Client: The target is a head decoration protein from Neisseriales, possibly just one domain of it, and the binder is a nanobody. What chemical problem does the site pose?

Target sequence: MHAQLKTEGSYQPVALLSGDAASAHLKPVVVLAGQALSAGAVLGTITASKKVLLSLAAASDGSEKPDLILAHDVDASAGDTDALAYFTGPFNSQALTLGTGHSLASVFEPLRAKGIYLD

Starting nanobody: QVQLQESGGGLVQAGGSLRLSCAASGSTLSILLMGWYRQAPGKEREFVAAILRSGVTAYADSVKGRFTISRDNAKNTVYLQMNSLKPEDTAVYYCAVTLRSNLSQDYWGQGTQVTVSS

Modelled complex:
Amino acid sequence: MHAQLKTEGSYQPVALLSGDAASAHLKPVVVLAGQALSAGAVLGTITASKKVLLSLAAASDGSEKPDLILAHDVDASAGDTDALAYFTGPFNSQALTLGTGHSLASVFEPLRAKGIYLD
Amino acid sequence: QVQLQESGGGLVQAGGSLRLSCAASGSTLSILLMGWYRQAPGKEREFVAAILRSGVTAYADSVKGRFTISRDNAKNTVYLQMNSLKPEDTAVYYCAVTLRSNLSQDYWGQGTQVTVSS
């Protein structure tokens, strides 16, 4: 797909949302200190603290389960950072960032079960 | 414990502009996210725009470039400037907020009608 200028004056060849993007739903999250992530990162949620970070398959604190899609770039290197994440909606799989141990195949069904659909 | 009052809706011709406002009162000292949703007759409620206390914004693709969300943290008020309105923007517009104290709970206003005639 030929990309058009879509947001804040930037050129993006591949949009994060696909299909009927107006149906995507956002919630606020706290991104764990030390993370530096781009829009489209597949996040997991730490069960104990409810903070989010890039989902890694080898995690054992709950964040290994794909949960949310980061809505914008976040630099939490200086500390916990408030951010927006999608918890439902249709997404372009080519725009996602997957943590170590995850693949599009491994995240597809966990995300679909939460109402996050990959094309 | 949080009450939201929307205003600024009304009837406008296509191509026109409206500015919606939503003032939050009650236990509002730590409002993290403020946003707008809309619901047209026979359709599900859909996301329009949201803004964090930090100023970070998000928009639905259908409104990008036409709508601008802003907030005044001192007044606990969120605004939606709607330009280049189209008949498909016709809906009841709802204000919503999320408090820092409970990120899983949203509070909703009663809604304000926006009608865009062709």

Consultant: It is mostly strand surface, where greasy side chains lie among charged ones. A binder has to cover the target's Leu26, Pro28 and Leu84 while accommodating nearby Lys27 and Asp82, whose charges are costly to bury unpaired. Every structure and outcome here comes from prediction, with no binding measured. Numbering is sequential along each chain, not by an antibody scheme.

Client: How does the starting nanobody sit?

Consultant: In CDR1, Leu32 lies against the target's Pro28 and Asp82, and Leu33 against Pro28 and Leu84. In CDR2, Leu52 covers target residues Asp82, Ala83 and Leu84, while Val56 meets His72. In CDR3, Thr98 touches Pro28 and Arg100 forms a salt bridge with Asp82. Framework residues Glu46 and Phe47 rest on the target's Ala22 and Leu26, respectively.

Client: What happens if the nanobody takes Leu32 to Phe, Val56 to Lys and Leu103 to Tyr?

Consultant: Predicted binding is much weaker. Leu32 and Val56 have established contacts, and Leu103 in CDR3 grazes the target's Pro28 and Val30, but the candidate has no reliable placement. Added bulk or the new charge could be responsible; the three mutations cannot be separated.

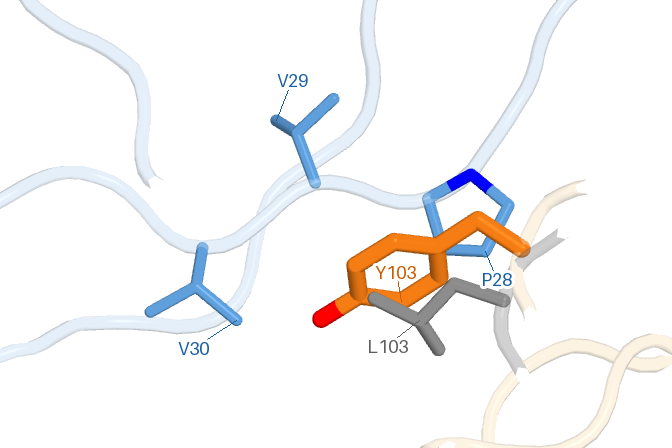
The binder's Leu103 to Tyr, laid onto the earlier pose near target Pro28, Val29 and Val30, with the old side chain gray, the new one orange and target residues blue. In every panel, a dashed line is a polar contact in that particular model; the text goes by what most predictions agree on, which may be fewer bonds.

Client: And Arg100 to Asn, alone?

Consultant: The modelled interaction gets far weaker. Short, neutral Asn cannot replace the salt bridge to the target's Asp82 and finds no lasting contact. The nanobody also shifts, bringing its Glu44 near the target's like-charged Asp20. Losing the ion pair is the likely main cost.

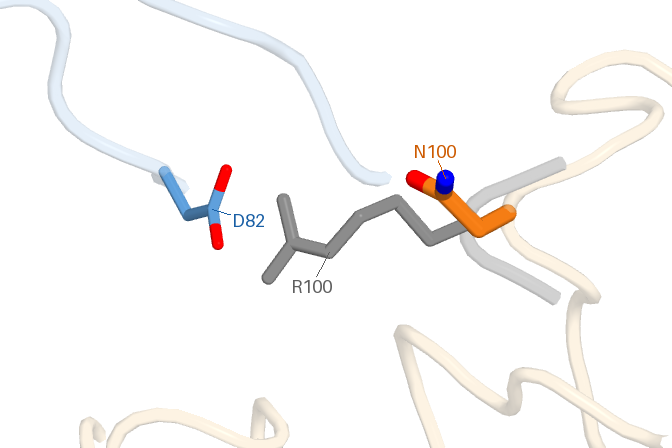
The binder's Arg100 to Asn, with target Asp82.

Client: What about Leu33 to Phe in CDR1?

Consultant: That is predicted to destabilize the complex greatly. Leucine fits against the target's Pro28 and Leu84, whereas with Phe no dependable pose emerges. A rigid ring may suit that space poorly.

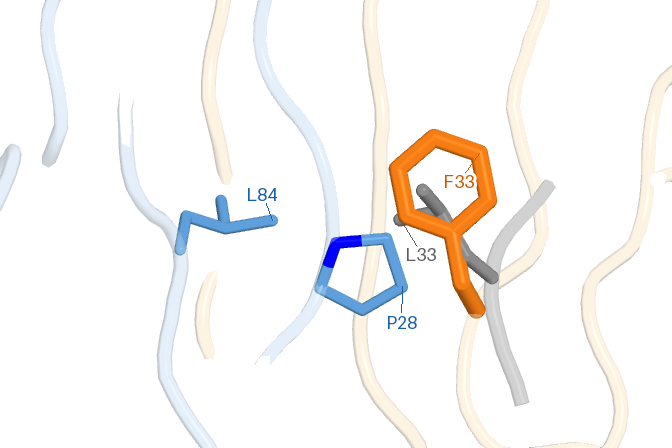
The binder's Leu33 to Phe, with target Pro28 and Leu84.

Client: How does Ser104 to Asp in CDR3 fare?

Consultant: Predicted binding is stronger. Serine has no consistent partner, but Asp forms a salt bridge with the target's Lys27 as the pose adjusts. Pairing that positive charge plausibly explains the gain. This candidate becomes the current lead.

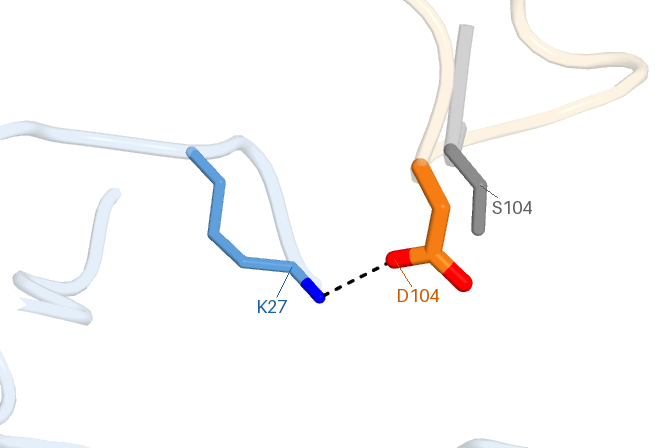
The binder's Ser104 to Asp, with target Lys27.

Client: Building on that, what do Leu29 to Ser and Leu32 to Met do in CDR1?

Consultant: The modelled interaction gets stronger, and both are carried forward. The binder's position 29 stays out of steady contact either way. Met32 keeps leucine's contacts with the target's Pro28 and Asp82 and adds Val29, while a shift brings the binder's Arg100 against target Val30. Flexible methionine may follow the surface better, though Ser could contribute indirectly.

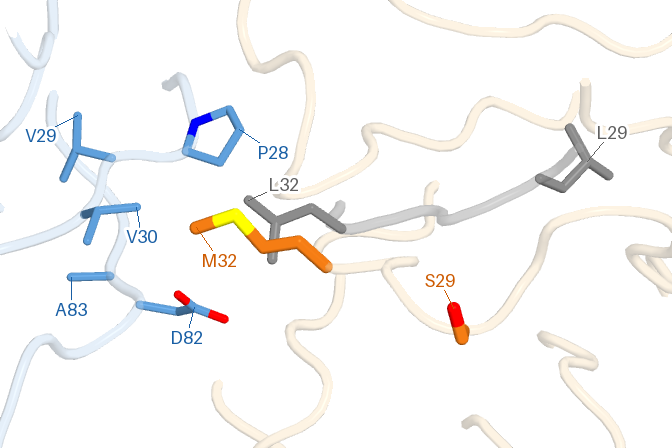
The binder's Leu32 to Met and Leu29 to Ser, with target Pro28, Val29, Val30, Asp82 and Ala83.

Client: Suppose the binder gets Leu52 to Phe with Asp104 to Glu?

Consultant: Predicted binding is far weaker, and the placement becomes uncertain. Leu52 covers the target's Asp82, Ala83 and Leu84, while Asp104 has no steady contact in the current lead. That makes crowding by the ring the likelier cause, without clearing Glu.

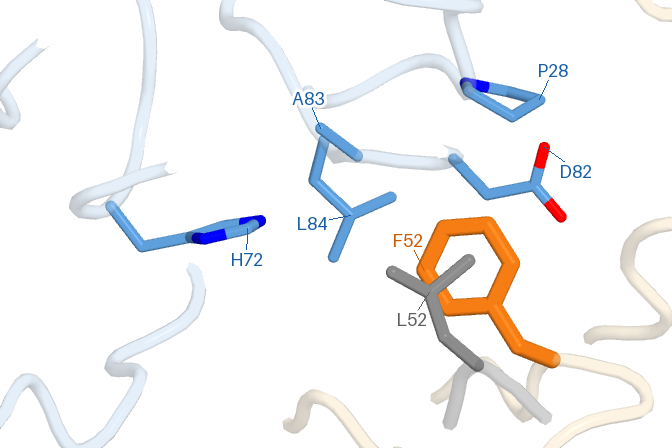
The binder's Leu52 to Phe, with target Pro28, His72, Asp82, Ala83 and Leu84.

Client: What does Leu33 to Phe do now that Met32 is beside it?

Consultant: The modelled interaction gets weaker. The ring does reach the target's Pro28 and Leu84, as leucine does, but the nanobody moves. Its Arg100 gains packing against target Asp82, while its Met32 loses target Val29. The ring seems to fit at a neighbor's expense.

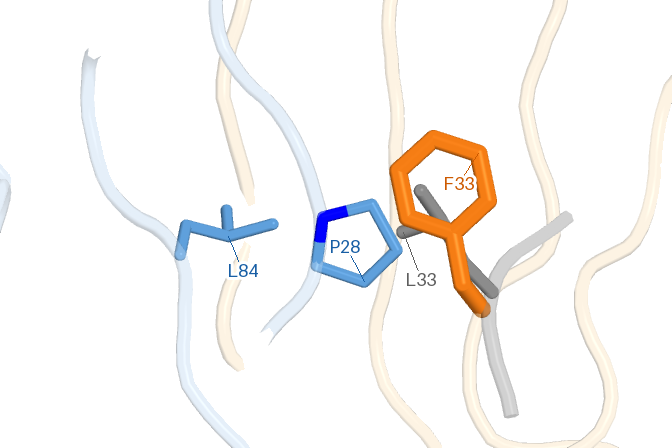
The binder's Leu33 to Phe in the Met32 background, with target Pro28 and Leu84.

Client: And Met32 to Phe, Arg100 to Tyr and Leu103 to Ile together?

Consultant: They are predicted to destabilize the complex severely. Phe32 keeps methionine's contacts and adds the target's Val30, and Ile103, like leucine, only brushes the target. Tyr100 trades arginine's salt bridge to target Asp82 for a hydrogen bond and no longer touches Val30. The missing charge is a reasonable suspect, given the Asn result, but it is not isolated here.

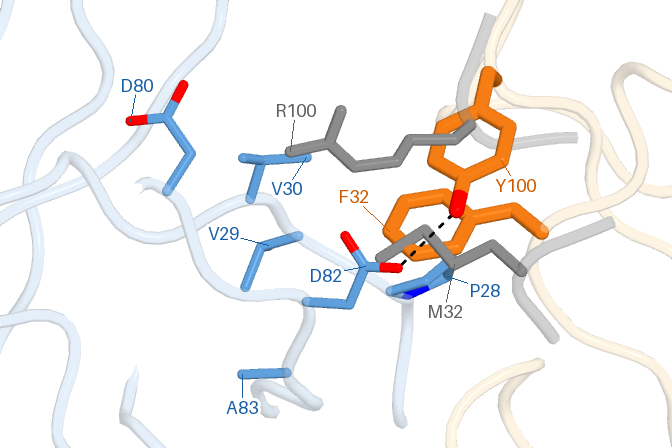
The binder's Met32 to Phe and Arg100 to Tyr, with target Pro28, Val29, Val30, Asp80, Asp82 and Ala83.

Client: What about Leu33 to Gln?

Consultant: Predicted binding is much weaker. Gln keeps the target's Pro28 but gives up Leu84, and in the altered pose the binder's Arg100 leaves target Val30. A polar amide is probably a poor partner for this hydrocarbon surface.

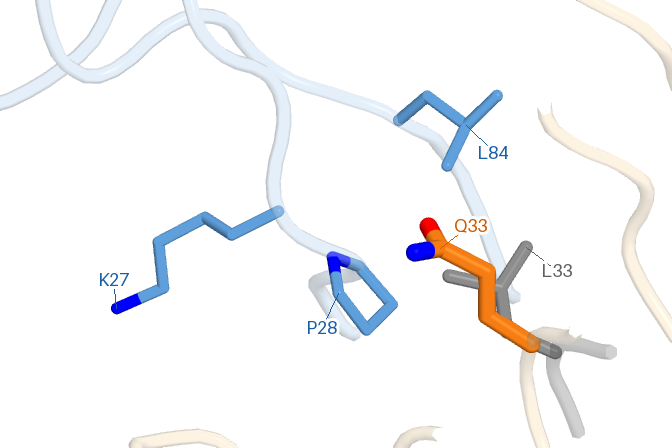
The binder's Leu33 to Gln, with target Lys27, Pro28 and Leu84.

Client: And Leu52 to Asn in CDR2?

Consultant: The modelled interaction weakens sharply. Asn only skims the three target residues that leucine covers. As the nanobody moves, its Arg53 pairs with target Asp82 and its Leu33 meets target Lys27, but Met32 loses Val29 and Asp82, and Arg100 loses Val30. A new salt bridge apparently cannot repay the lost packing.

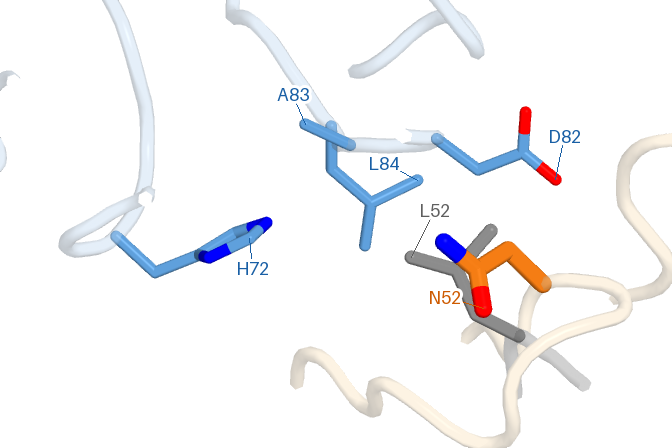
The binder's Leu52 to Asn, with target His72, Asp82, Ala83 and Leu84.

Client: How about Met32 to Leu, Leu33 to Phe and Ala58 to Leu?

Consultant: Predicted binding is far weaker, with no trustworthy pose to inspect. In the current lead, the first two flank the target's Pro28, and the binder's Ala58 lightly touches target Leu26 and Leu84. Phe33 is unfavorable alone, so this says little about the other two mutations.

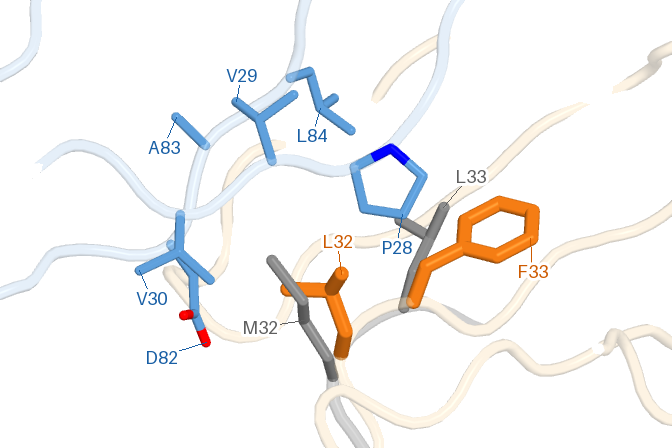
The binder's Met32 to Leu and Leu33 to Phe, laid onto the earlier pose with target Pro28, Val29, Val30, Asp82, Ala83 and Leu84.

Client: What does Leu52 to Val do?

Consultant: It is predicted to destabilize the complex greatly. Valine still meets the target's Asp82 and Leu84 but misses Ala83, and the pose changes somewhat. Being greasy seems insufficient here without leucine's reach.

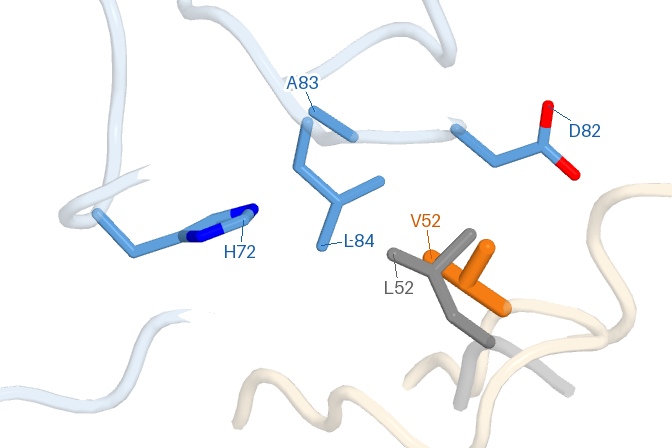
The binder's Leu52 to Val, with target His72, Asp82, Ala83 and Leu84.

Client: And Leu33 to Met?

Consultant: Predicted binding is weaker. Met keeps both the target's Pro28 and Leu84, but the nanobody resettles and its Arg100 comes away from target Val30. Leucine's branched shape may seat the loop better.

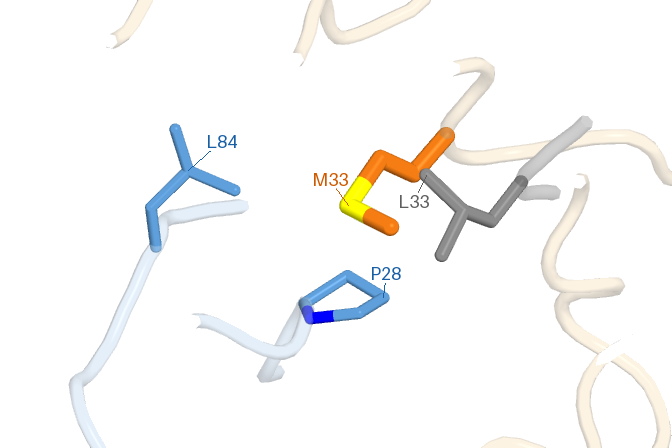
The binder's Leu33 to Met, with target Pro28 and Leu84.

Client: What about Met32 to Tyr with Leu33 to Phe?

Consultant: The modelled interaction gets much weaker. Two rings replace the aliphatic side chains around the target's Pro28, and no convincing arrangement results. The loss exceeds that from Phe33 alone in this lead, suggesting that Tyr adds to the crowding.

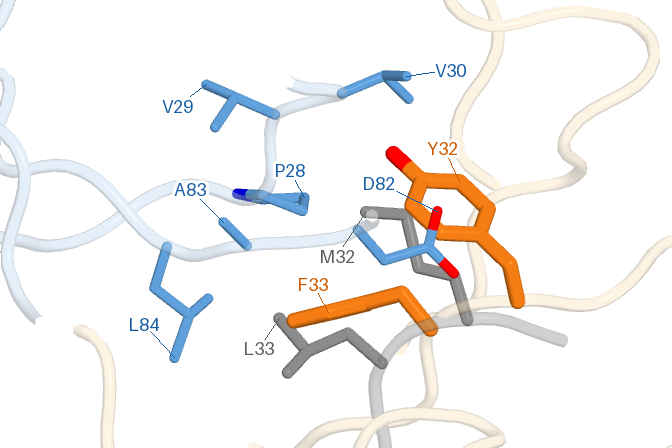
The binder's Met32 to Tyr and Leu33 to Phe, with target Pro28, Val29, Val30, Asp82, Ala83 and Leu84.

Client: In CDR3, what about Thr98 to Val, Leu99 to Pro and Asp106 to Phe?

Consultant: This set is predicted to stabilize the complex, and it becomes the current lead. Val98 keeps threonine's contact with the target's Pro28, without the hydroxyl. Pro99, like leucine, has no steady contact, though it may stiffen the loop. Phe106 lies against target Lys27, where Asp makes no lasting contact; a ring can suit lysine's long hydrocarbon stem.

The pose shifts too. The binder's Tyr37, Glu46 and Leu103 pick up the target's His25, Ala22 and Val29, respectively, while Met32 loses Val29 and Arg100 loses Val30. The credit belongs to the three mutations jointly.

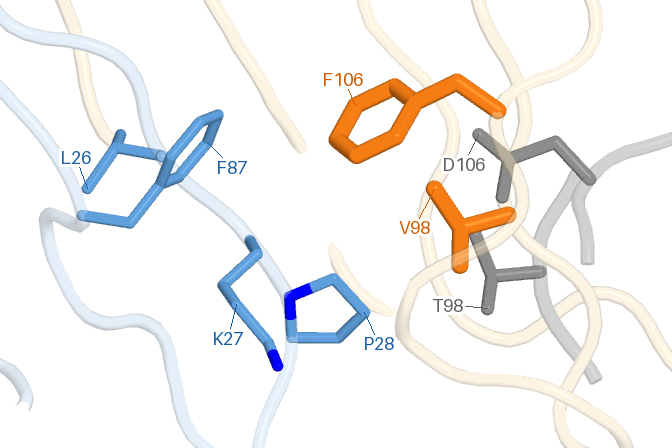
The binder's Asp106 to Phe and Thr98 to Val, with target Leu26, Lys27, Pro28 and Phe87.

Client: On that lead, what does Leu33 to Val do?

Consultant: Predicted binding is much weaker. Here Leu33 rests only on the target's Pro28, and so does valine, so the contacts do not explain the loss.

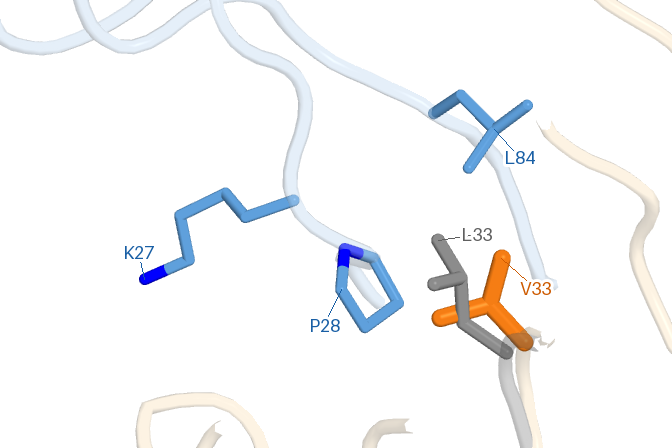
The binder's Leu33 to Val, with target Lys27, Pro28 and Leu84.

Client: And Leu52 to Asp?

Consultant: The modelled interaction gets far weaker. The nanobody adopts a different pose, with Asp52 hydrogen bonding to the target's Tyr86 instead of covering Asp82, Ala83 and Leu84. A carboxylate in leucine's place would presumably be repelled by Asp82 and be costly to bury.

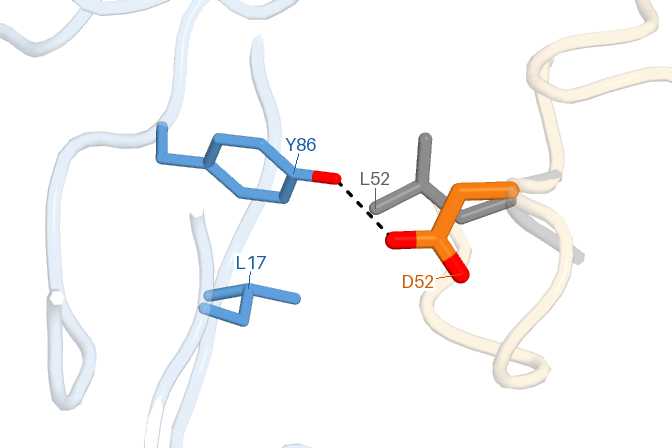
The binder's Leu52 to Asp, with the old binder laid onto the new pose near target Leu17 and Tyr86.

Client: Which design comes out best overall?

Consultant: The one carrying Leu29 to Ser, Leu32 to Met, Thr98 to Val, Leu99 to Pro, Ser104 to Asp and Asp106 to Phe. Its predicted binding is much stronger than the starting nanobody's, and its interface is modelled with confidence.

Final nanobody: QVQLQESGGGLVQAGGSLRLSCAASGSTSSIMLMGWYRQAPGKEREFVAAILRSGVTAYADSVKGRFTISRDNAKNTVYLQMNSLKPEDTAVYYCAVVPRSNLDQFYWGQGTQVTVSS

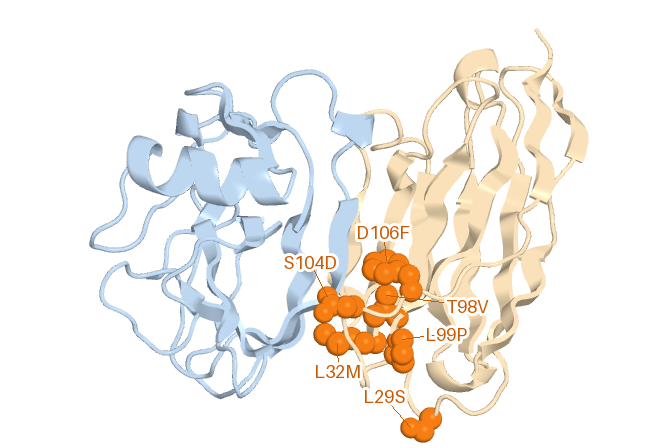
The whole final complex, with the target pale blue, the binder pale orange and side chains that differ from the start as orange spheres.

Client: So what does this target want from a binder?

Consultant: The predictions favor closely fitted aliphatic side chains with well-placed charges beside them. The binder's Leu33 on target Pro28, and its Leu52 across Asp82, Ala83 and Leu84, beat every replacement tried. They also favor positive Arg100 against target Asp82 and negative Asp104 near Lys27, although that second bridge is not present in every lead.

The binder's Met32 and Val98 around target Pro28, and Phe106 against Lys27, are favored only as parts of combinations. Its Tyr37, Glu46, Phe47, Val56 and Leu103 complete the modelled interface. The predictions argue against polar or shorter side chains at binder positions 33 and 52, a ring at 33, and removing the charge at 100. Rings at 32 and 52 also look unfavorable, though they appear only alongside other mutations.